Shaping a nanobody against a DUF5318 domain-containing protein

The site on this DUF5318 domain-containing protein from Actinomycetes poses a problem of mixed chemistry. Its strands expose aromatic and aliphatic side chains, with acidic residues and a lysine close by. A binder has to cover the greasy surface without cutting charged groups off from water and leaving them unpaired.

The target sequence: MWSQREVIDYALQRRSTLEALRRPGRQLARMEACDADPMLVRAAKHHGEQTKIKCPVCAKTDLVNLHYVFGEQLGQYSGRIKQTPELDKMAHEFGEFKVVVVEVCLECHWNHMILSYLLGDGVKRKPPRRQQTVEDIYG

The starting nanobody: QVQLQESGGGLVQAGGSLRLSCAASGSLFNSDIVGWYRQAPGKQREFVAISDPVWIQYAGSVKGRFTISRDNAKNTVYLQMNSLEPEDTAVYYCNVFKHFLLYWGQGTQVTVSA

This is the structural model for those sequences.
Amino acid sequence: MWSQREVIDYALQRRSTLEALRRPGRQLARMEACDADPMLVRAAKHHGEQTKIKCPVCAKTDLVNLHYVFGEQLGQYSGRIKQTPELDKMAHEFGEFKVVVVEVCLECHWNHMILSYLLGDGVKRKPPRRQQTVEDIYG
Amino acid sequence: QVQLQESGGGLVQAGGSLRLSCAASGSLFNSDIVGWYRQAPGKQREFVAISDPVWIQYAGSVKGRFTISRDNAKNTVYLQMNSLEPEDTAVYYCNVFKHFLLYWGQGTQVTVSA
Repeated sequence: MWSQREVIDYALQRRSTLEALRRPGRQLARMEACDADPMLVRAAKHHGEQTKIKCPVCAKTDLVNLHYVFGEQLGQYSGRIKQTPELDKMAHEFGEFKVVVVEVCLECHWNHMILSYLLGDGVKRKPPRRQQTVEDIYG
Repeated sequence: QVQLQESGGGLVQAGGSLRLSCAASGSLFNSDIVGWYRQAPGKQREFVAISDPVWIQYAGSVKGRFTISRDNAKNTVYLQMNSLEPEDTAVYYCNVFKHFLLYWGQGTQVTVSA
């Protein structure tokens, strides 16, 4: 597995958001934090990776992670959601791309950015050849 | 949700320039990832440009000729295309990654004649 580079960790922002939800009378803050779009919930359900991390807001279920990939060398796959084992293979095949990781609760719809990073060795390779439509990802 | 509409395409002679615009129906923030892609007839859609606050990439075939930019006050993403070649002929699509979802425009045709 290739090393992650240029890592941005969102743990401080995540903690700050959660601390705001624990203050008395912050019903609006909870509604705003647990506001995953129905399409995001659907994406997490169908394309997400199950974790063993309990939702920090509702504690009713474990979080699901989405891994979005972006970059020149991904060609038509830029903007797609991938599974973790696939990322290692892609790093060998495509050289370098950006990964954005988002956690989603399927129960209460909590959602937050976890991290972003570059993956791969930085050596330019040809993008894969495949026809694709917008419907392949968003129906 | 976010709707995107491209404009500014058309017919242009080789060596010419065009500026594509992509109007978003909602507010654009610096944290949103914006991009341009294109698809020529009979070919797969290919990456052209992508931008977020600290990271800009271009396809090798357009680097130095095309510039992605945005005007968040106008909720608009731009693609300035200079030194156009017949190989740049395609339908150009913008996209925006916002609230963890990727939204696409309907596309605008660019045709570059020899």

Every structure and binding outcome here is predicted by computation, and none comes from experiment. Residues are numbered sequentially along each chain, not by an antibody scheme.

In the starting model, the binder's Ile33, Ile50, Trp55 and Phe97 gather around target Phe70. Asp52 in CDR2 pairs with target Lys98, while Phe100 and Leu101 in CDR3 reach the helix carrying target Leu40. Each step mutates the parent sequence, meaning the best design so far, and is compared with it.

Step 1. Tyrosine 58 in CDR2 goes to phenylalanine, and leucine 102 in CDR3 to aspartate. The tyrosine grazes target Glu72, and the leucine rests on target Gly79. The variant scores below the parent sequence and is set aside. It cannot be placed reliably on the target, so its contacts are unknown, but a carboxylate is probably costly to bury where leucine covers an uncharged loop residue.

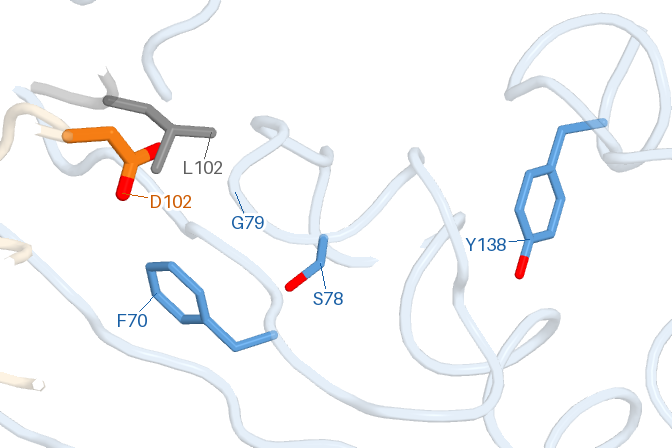
Leucine 102 to aspartate near target Phe70, Ser78, Gly79 and Tyr138, with the old side chain gray, the new one orange and target residues blue. Here and below, any dashes link polar atoms that lie close in one sampled model; a bond that most other predictions lack is treated as absent in the text.

Step 2. The mutations are serine 31 to asparagine in CDR1 and valine 54 to threonine in CDR2. Neither old residue makes a lasting contact with the target. Predicted affinity increases greatly, and this becomes the parent sequence. Asn31 has no regular partner either, and Thr54 only brushes target Ile8 and Lys98, so the contacts do not explain the gain. Threonine keeps valine's branched shape and adds a hydroxyl, which may suit a partly exposed edge, but either mutation could be responsible.

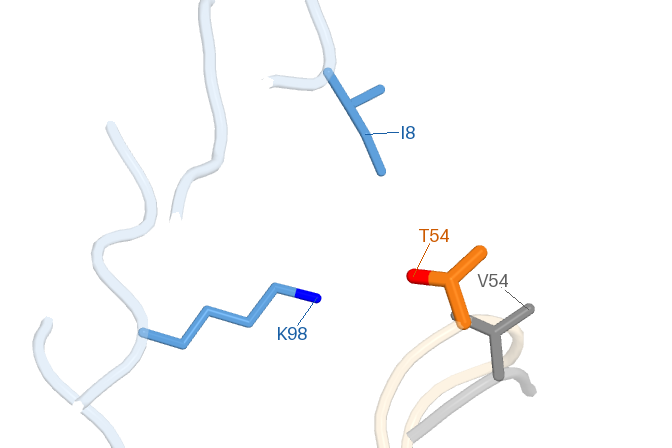
Valine 54 to threonine beside target Ile8 and Lys98.

Step 3. Threonine 54 to tryptophan is paired with phenylalanine 97 to tyrosine. The threonine lies at the fringe of target Ile8 and Lys98, while the CDR3 phenylalanine sits against target Tyr68 and Phe70. The pair scores far below the parent sequence, and no dependable complex emerges. The indole may be too bulky, or the new hydroxyl may lack a partner among the target's rings.

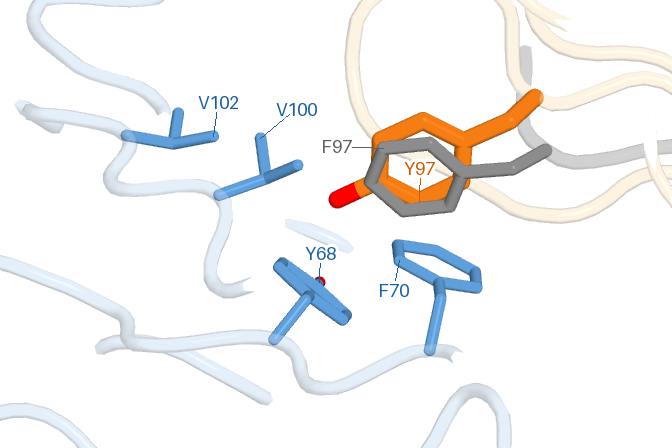
Phenylalanine 97 to tyrosine among target Tyr68, Phe70, Val100 and Val102.

Step 4. Within CDR2, aspartate 52 changes to valine and threonine 54 to leucine. The aspartate forms a salt bridge with target Lys98, which the threonine touches lightly. Predicted affinity decreases sharply. The binding geometry is uncertain, but valine cannot make that bridge, and the target lysine plausibly fares poorly beside greasy replacements.

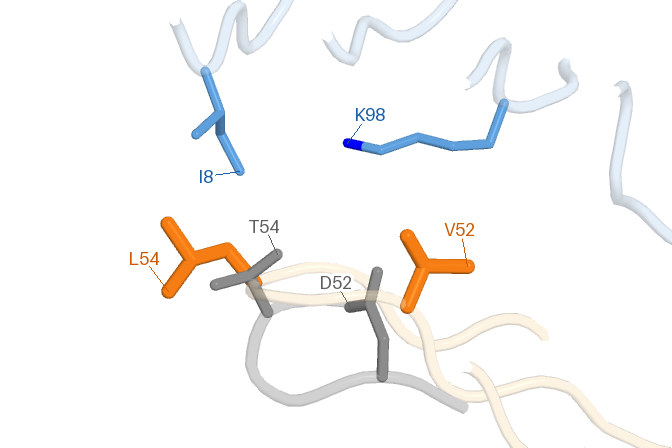
Aspartate 52 to valine and threonine 54 to leucine, with target Ile8 and Lys98.

Step 5. Aspartate 52, the partner of target Lys98, goes to tyrosine, and phenylalanine 97, against target Tyr68 and Phe70, goes to valine. This variant scores far below the parent sequence and has no trustworthy placement. Removing the charge pair or shrinking the ring to a short branch could each account for the loss.

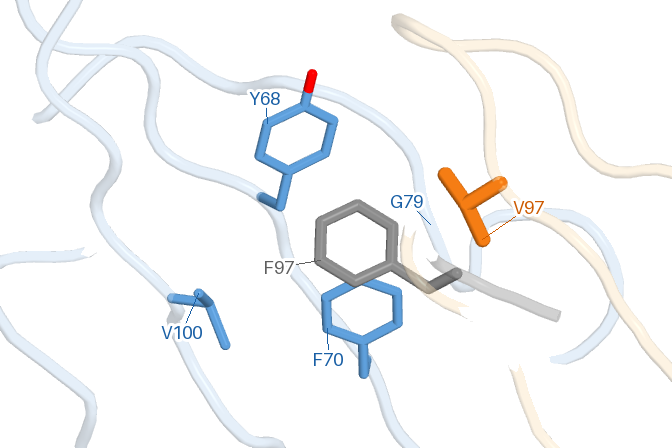
Phenylalanine 97 to valine, with target Tyr68, Phe70, Gly79 and Val100.

Step 6. Threonine 54, loosely touching target Ile8 and Lys98, changes to glycine, and phenylalanine 100 to histidine. That phenyl ring nestles among target Leu40, Val102, Asn111, His112 and Met113, and the residue has a backbone hydrogen bond to target Tyr68. Predicted affinity decreases. Gly54 has no persistent contact. His100 keeps most of the old contacts and adds a hydrogen bond to target Asn111 but loses target Met113, while binder Phe97 gains target Val100. The new bond may not repay the burial of a more polar ring, and glycine may also loosen CDR2.

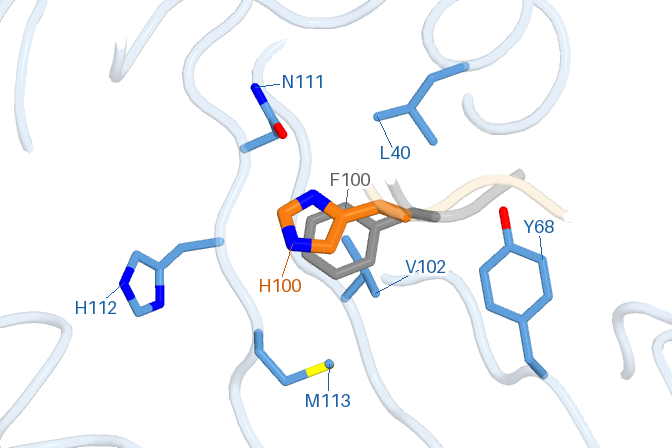
Phenylalanine 100 to histidine among target Leu40, Tyr68, Val102, Asn111, His112 and Met113.

Step 7. CDR3 receives histidine 99 to phenylalanine and leucine 101 to tyrosine. The histidine skims target Leu40, and the leucine lies against target Asp37, Met39 and Leu40. The result scores below the parent sequence. Phe99 remains peripheral, and Tyr101 exchanges target Asp37 for Ala43. Contacts appear elsewhere, including hydrogen bonds from binder Gln1 to target Asp37 and binder Tyr37 to target Ser78, so the contacts do not readily explain the loss. A rigid ring may fit this helix less well than leucine.

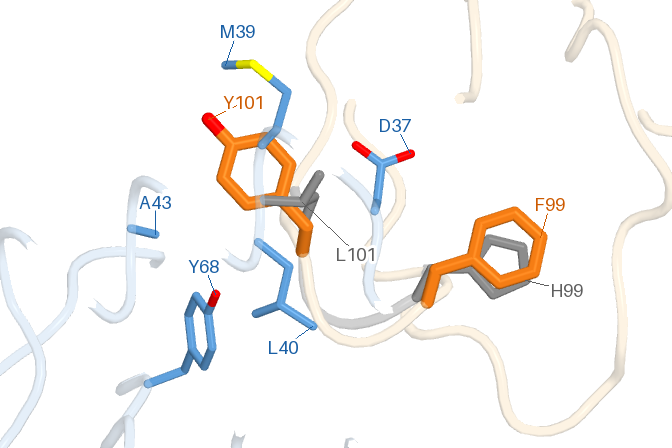
Histidine 99 to phenylalanine and leucine 101 to tyrosine near target Asp37, Met39, Leu40 and Ala43.

Step 8. Phenylalanine 100 goes to glycine and leucine 102 to proline. The first occupies the patch around target Leu40 and Val102, and the second covers target Gly79. There is a large decrease in predicted affinity, and the arrangement of the complex is left in doubt. Glycine offers no side chain to bury and proline restricts the backbone, so both the packing and the shape of CDR3 probably suffer.

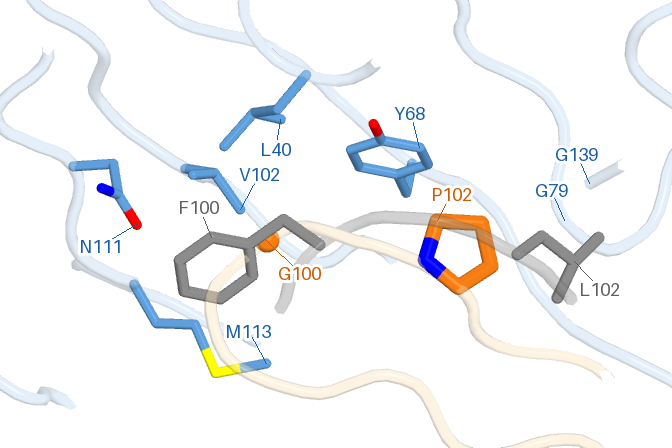
Phenylalanine 100 to glycine and leucine 102 to proline, with target Leu40, Tyr68, Gly79 and Val102.

Step 9. Leucine 101 to phenylalanine comes with tyrosine 103 to glutamate, also in CDR3. The leucine meets target Asp37, Met39 and Leu40, while the tyrosine just reaches that aspartate. The variant scores far below the parent sequence. Phe101 retains only target Met39, and Glu103 finds no stable partner. Again a ring seems a poor match at 101, and the glutamate may be repelled by target Asp37.

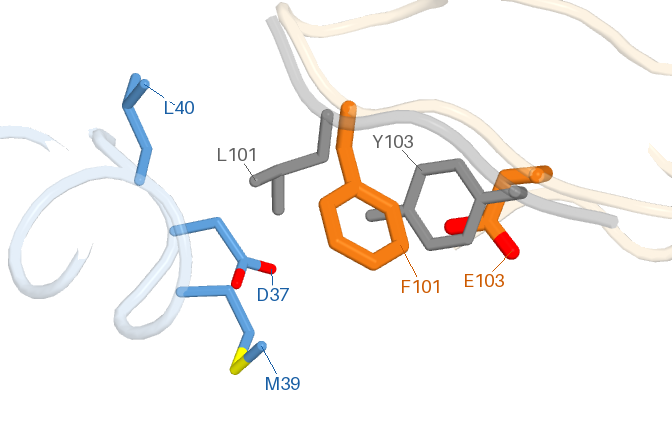
Leucine 101 to phenylalanine and tyrosine 103 to glutamate, with target Asp37, Met39 and Leu40.

Step 10. Phenylalanine 97, on target Tyr68 and Phe70, changes to leucine, and tyrosine 103, at the edge of target Asp37, to serine. Predicted affinity decreases steeply, with no reliable model of the complex. Leucine is hydrophobic but lacks the flat face that may suit these aromatic neighbours, although the serine could share the blame.

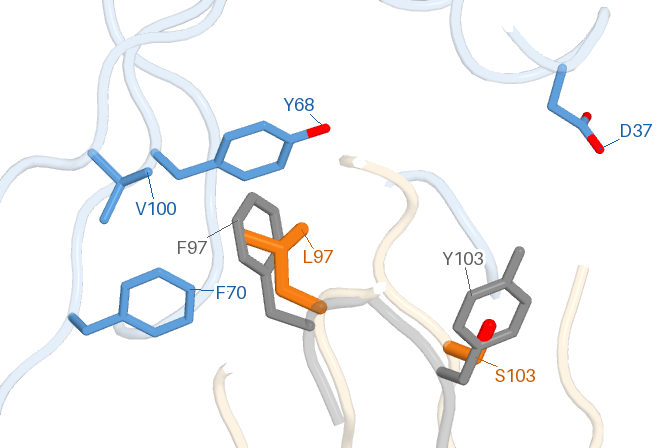
Phenylalanine 97 to leucine and tyrosine 103 to serine, with target Asp37, Tyr68, Phe70 and Val100.

Step 11. In the binder's CDR3, lysine 98 goes to methionine and leucine 102 to isoleucine. This lysine has no consistent contact with the target, and the leucine rests on target Gly79. The variant scores above the parent sequence and replaces it. Met98 stays out of the interface, while Ile102 reaches target Phe70 as well as Gly79. Binder Asn31 and Phe97 gain target Tyr10 and Val100 respectively, whereas binder Phe47 loses target Gly71 and binder Gly60 its hydrogen bond to target Glu72. Isoleucine's branching may fit the aromatic patch better, though methionine could help indirectly through loop shape.

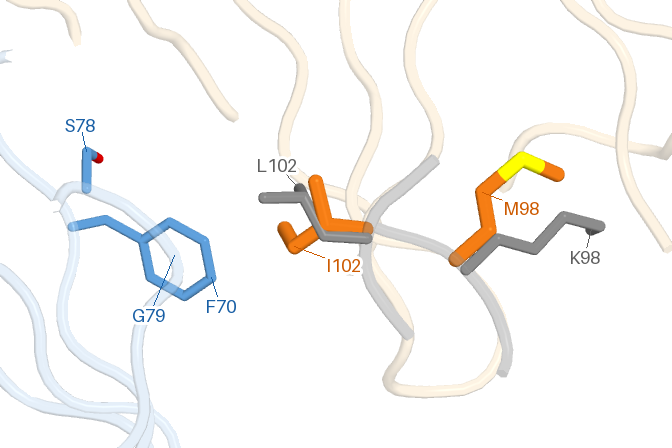
Lysine 98 to methionine and leucine 102 to isoleucine, with target Phe70, Ser78 and Gly79.

Step 12. Phenylalanine 29 in CDR1 changes to serine, and histidine 99 to arginine. The phenylalanine has no regular target partner, and the histidine only grazes target Leu40. Predicted affinity increases, and both mutations are carried forward. Arg99 forms a salt bridge with target Asp35, Ser29 remains unengaged, and binder Asn31 loses target Tyr10. A long cationic side chain reaching an acidic loop is a plausible cause, but removing a possibly exposed phenyl ring may also matter.

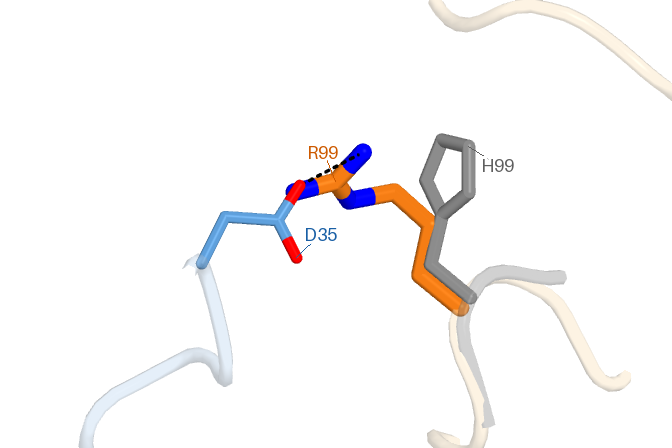
Histidine 99 to arginine beside target Asp35.

Step 13. The mutations are phenylalanine 100 to lysine and leucine 101 to arginine. Between them, the old residues cover target Asp37, Met39, Leu40, Val102 and Asn111 through Met113. The pair scores far below the parent sequence. Yet those contacts persist, Lys100 adds a hydrogen bond to target Asn111, and Arg101 forms a salt bridge with target Asp37. The contacts alone do not explain this result. Stripping water from charged groups on a largely nonpolar surface probably costs more than the new bonds return.

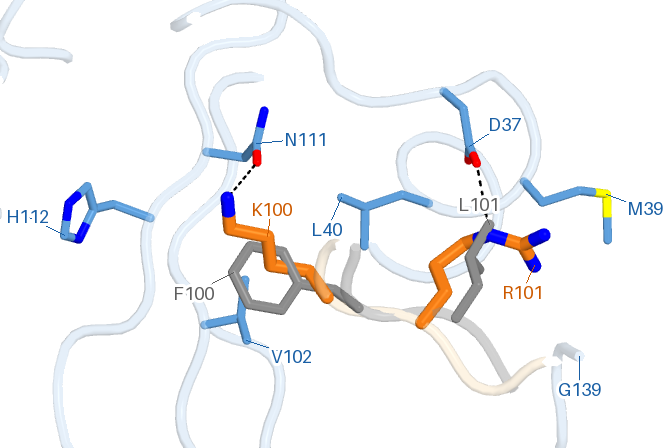
Phenylalanine 100 to lysine and leucine 101 to arginine, with target Asp37, Met39, Leu40, Val102 and Asn111.

Step 14. Asparagine 31, which now lies against target Met113, goes to arginine. Phenylalanine 97, in contact with target Tyr68, Phe70 and Val100, goes to proline. Predicted affinity decreases greatly, and the nanobody's position cannot be settled. Proline removes the aromatic face and may distort CDR3, while the arginine's share is unknown.

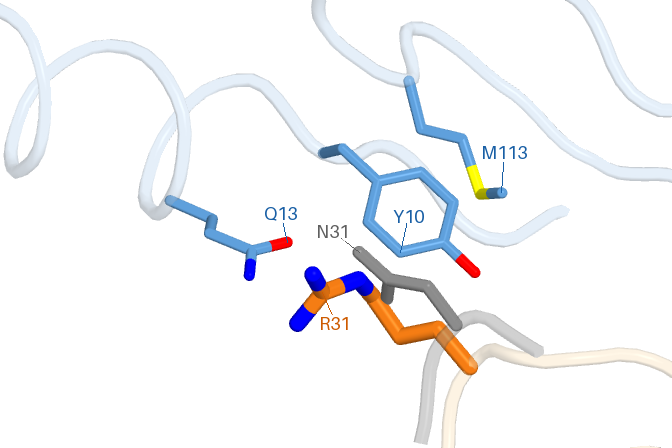
Asparagine 31 to arginine near target Tyr10, Gln13 and Met113, with the variant overlaid on the earlier design's pose.

Step 15. Asparagine 31 to arginine now accompanies phenylalanine 97 to methionine, starting from the same contacts with target Met113 and with target Tyr68, Phe70 and Val100. This variant also scores far below the parent sequence. Arg31 only brushes target His112 and Met113, and Met97 keeps the target's rings but loses its Val100, amid some contact shifts elsewhere. A flexible chain seems an inadequate substitute for the phenyl ring, although arginine could contribute to both this loss and the previous one.

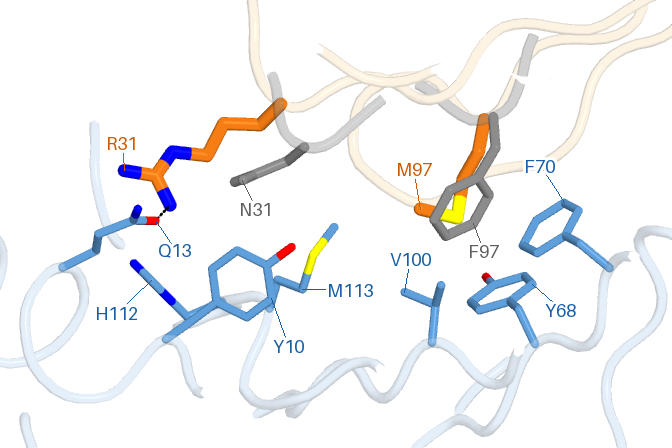
Asparagine 31 to arginine and phenylalanine 97 to methionine, with target Tyr68, Phe70, Val100, His112 and Met113.

The best design is the one from step 12, which scores far above the start and has a confidently predicted interface. It carries Ser29, Asn31, Thr54, Met98, Arg99 and Ile102.

Its sequence: QVQLQESGGGLVQAGGSLRLSCAASGSLSNNDIVGWYRQAPGKQREFVAISDPTWIQYAGSVKGRFTISRDNAKNTVYLQMNSLEPEDTAVYYCNVFMRFLIYWGQGTQVTVSA

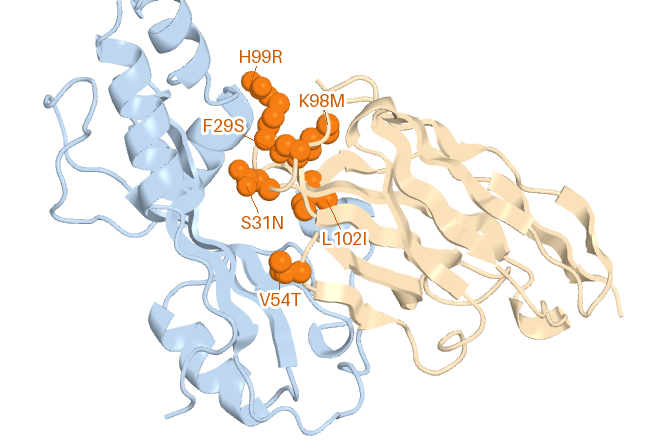
The whole final complex, with the target pale blue, the binder pale orange and side chains that differ from the start as orange spheres.

The predictions favor a hydrophobic centre with matched charges around it. Binder Ile33, Ile50, Trp55, Phe97 and Ile102 surround target Phe70, binder Phe100 covers the patch between target Leu40 and Met113, and binder Leu101 lies along the neighbouring helix. The preferred side chains are phenyl rings at binder positions 97 and 100 and branched aliphatic groups at 101 and 102. Around these, binder Asp52 pairs with target Lys98, binder Arg99 pairs with target Asp35, and binder Gln57 hydrogen bonds to the backbone of target Glu72. Modest polar residues, asparagine and threonine, appear to suit binder positions 31 and 54.

The predictions disfavor charges at binder positions 100 to 102, aromatic rings at 101, bulky residues at 31 or 54, and replacing the binder's Asp52 or Phe97. Because the mutations all come in pairs, each preference for a single position remains an inference.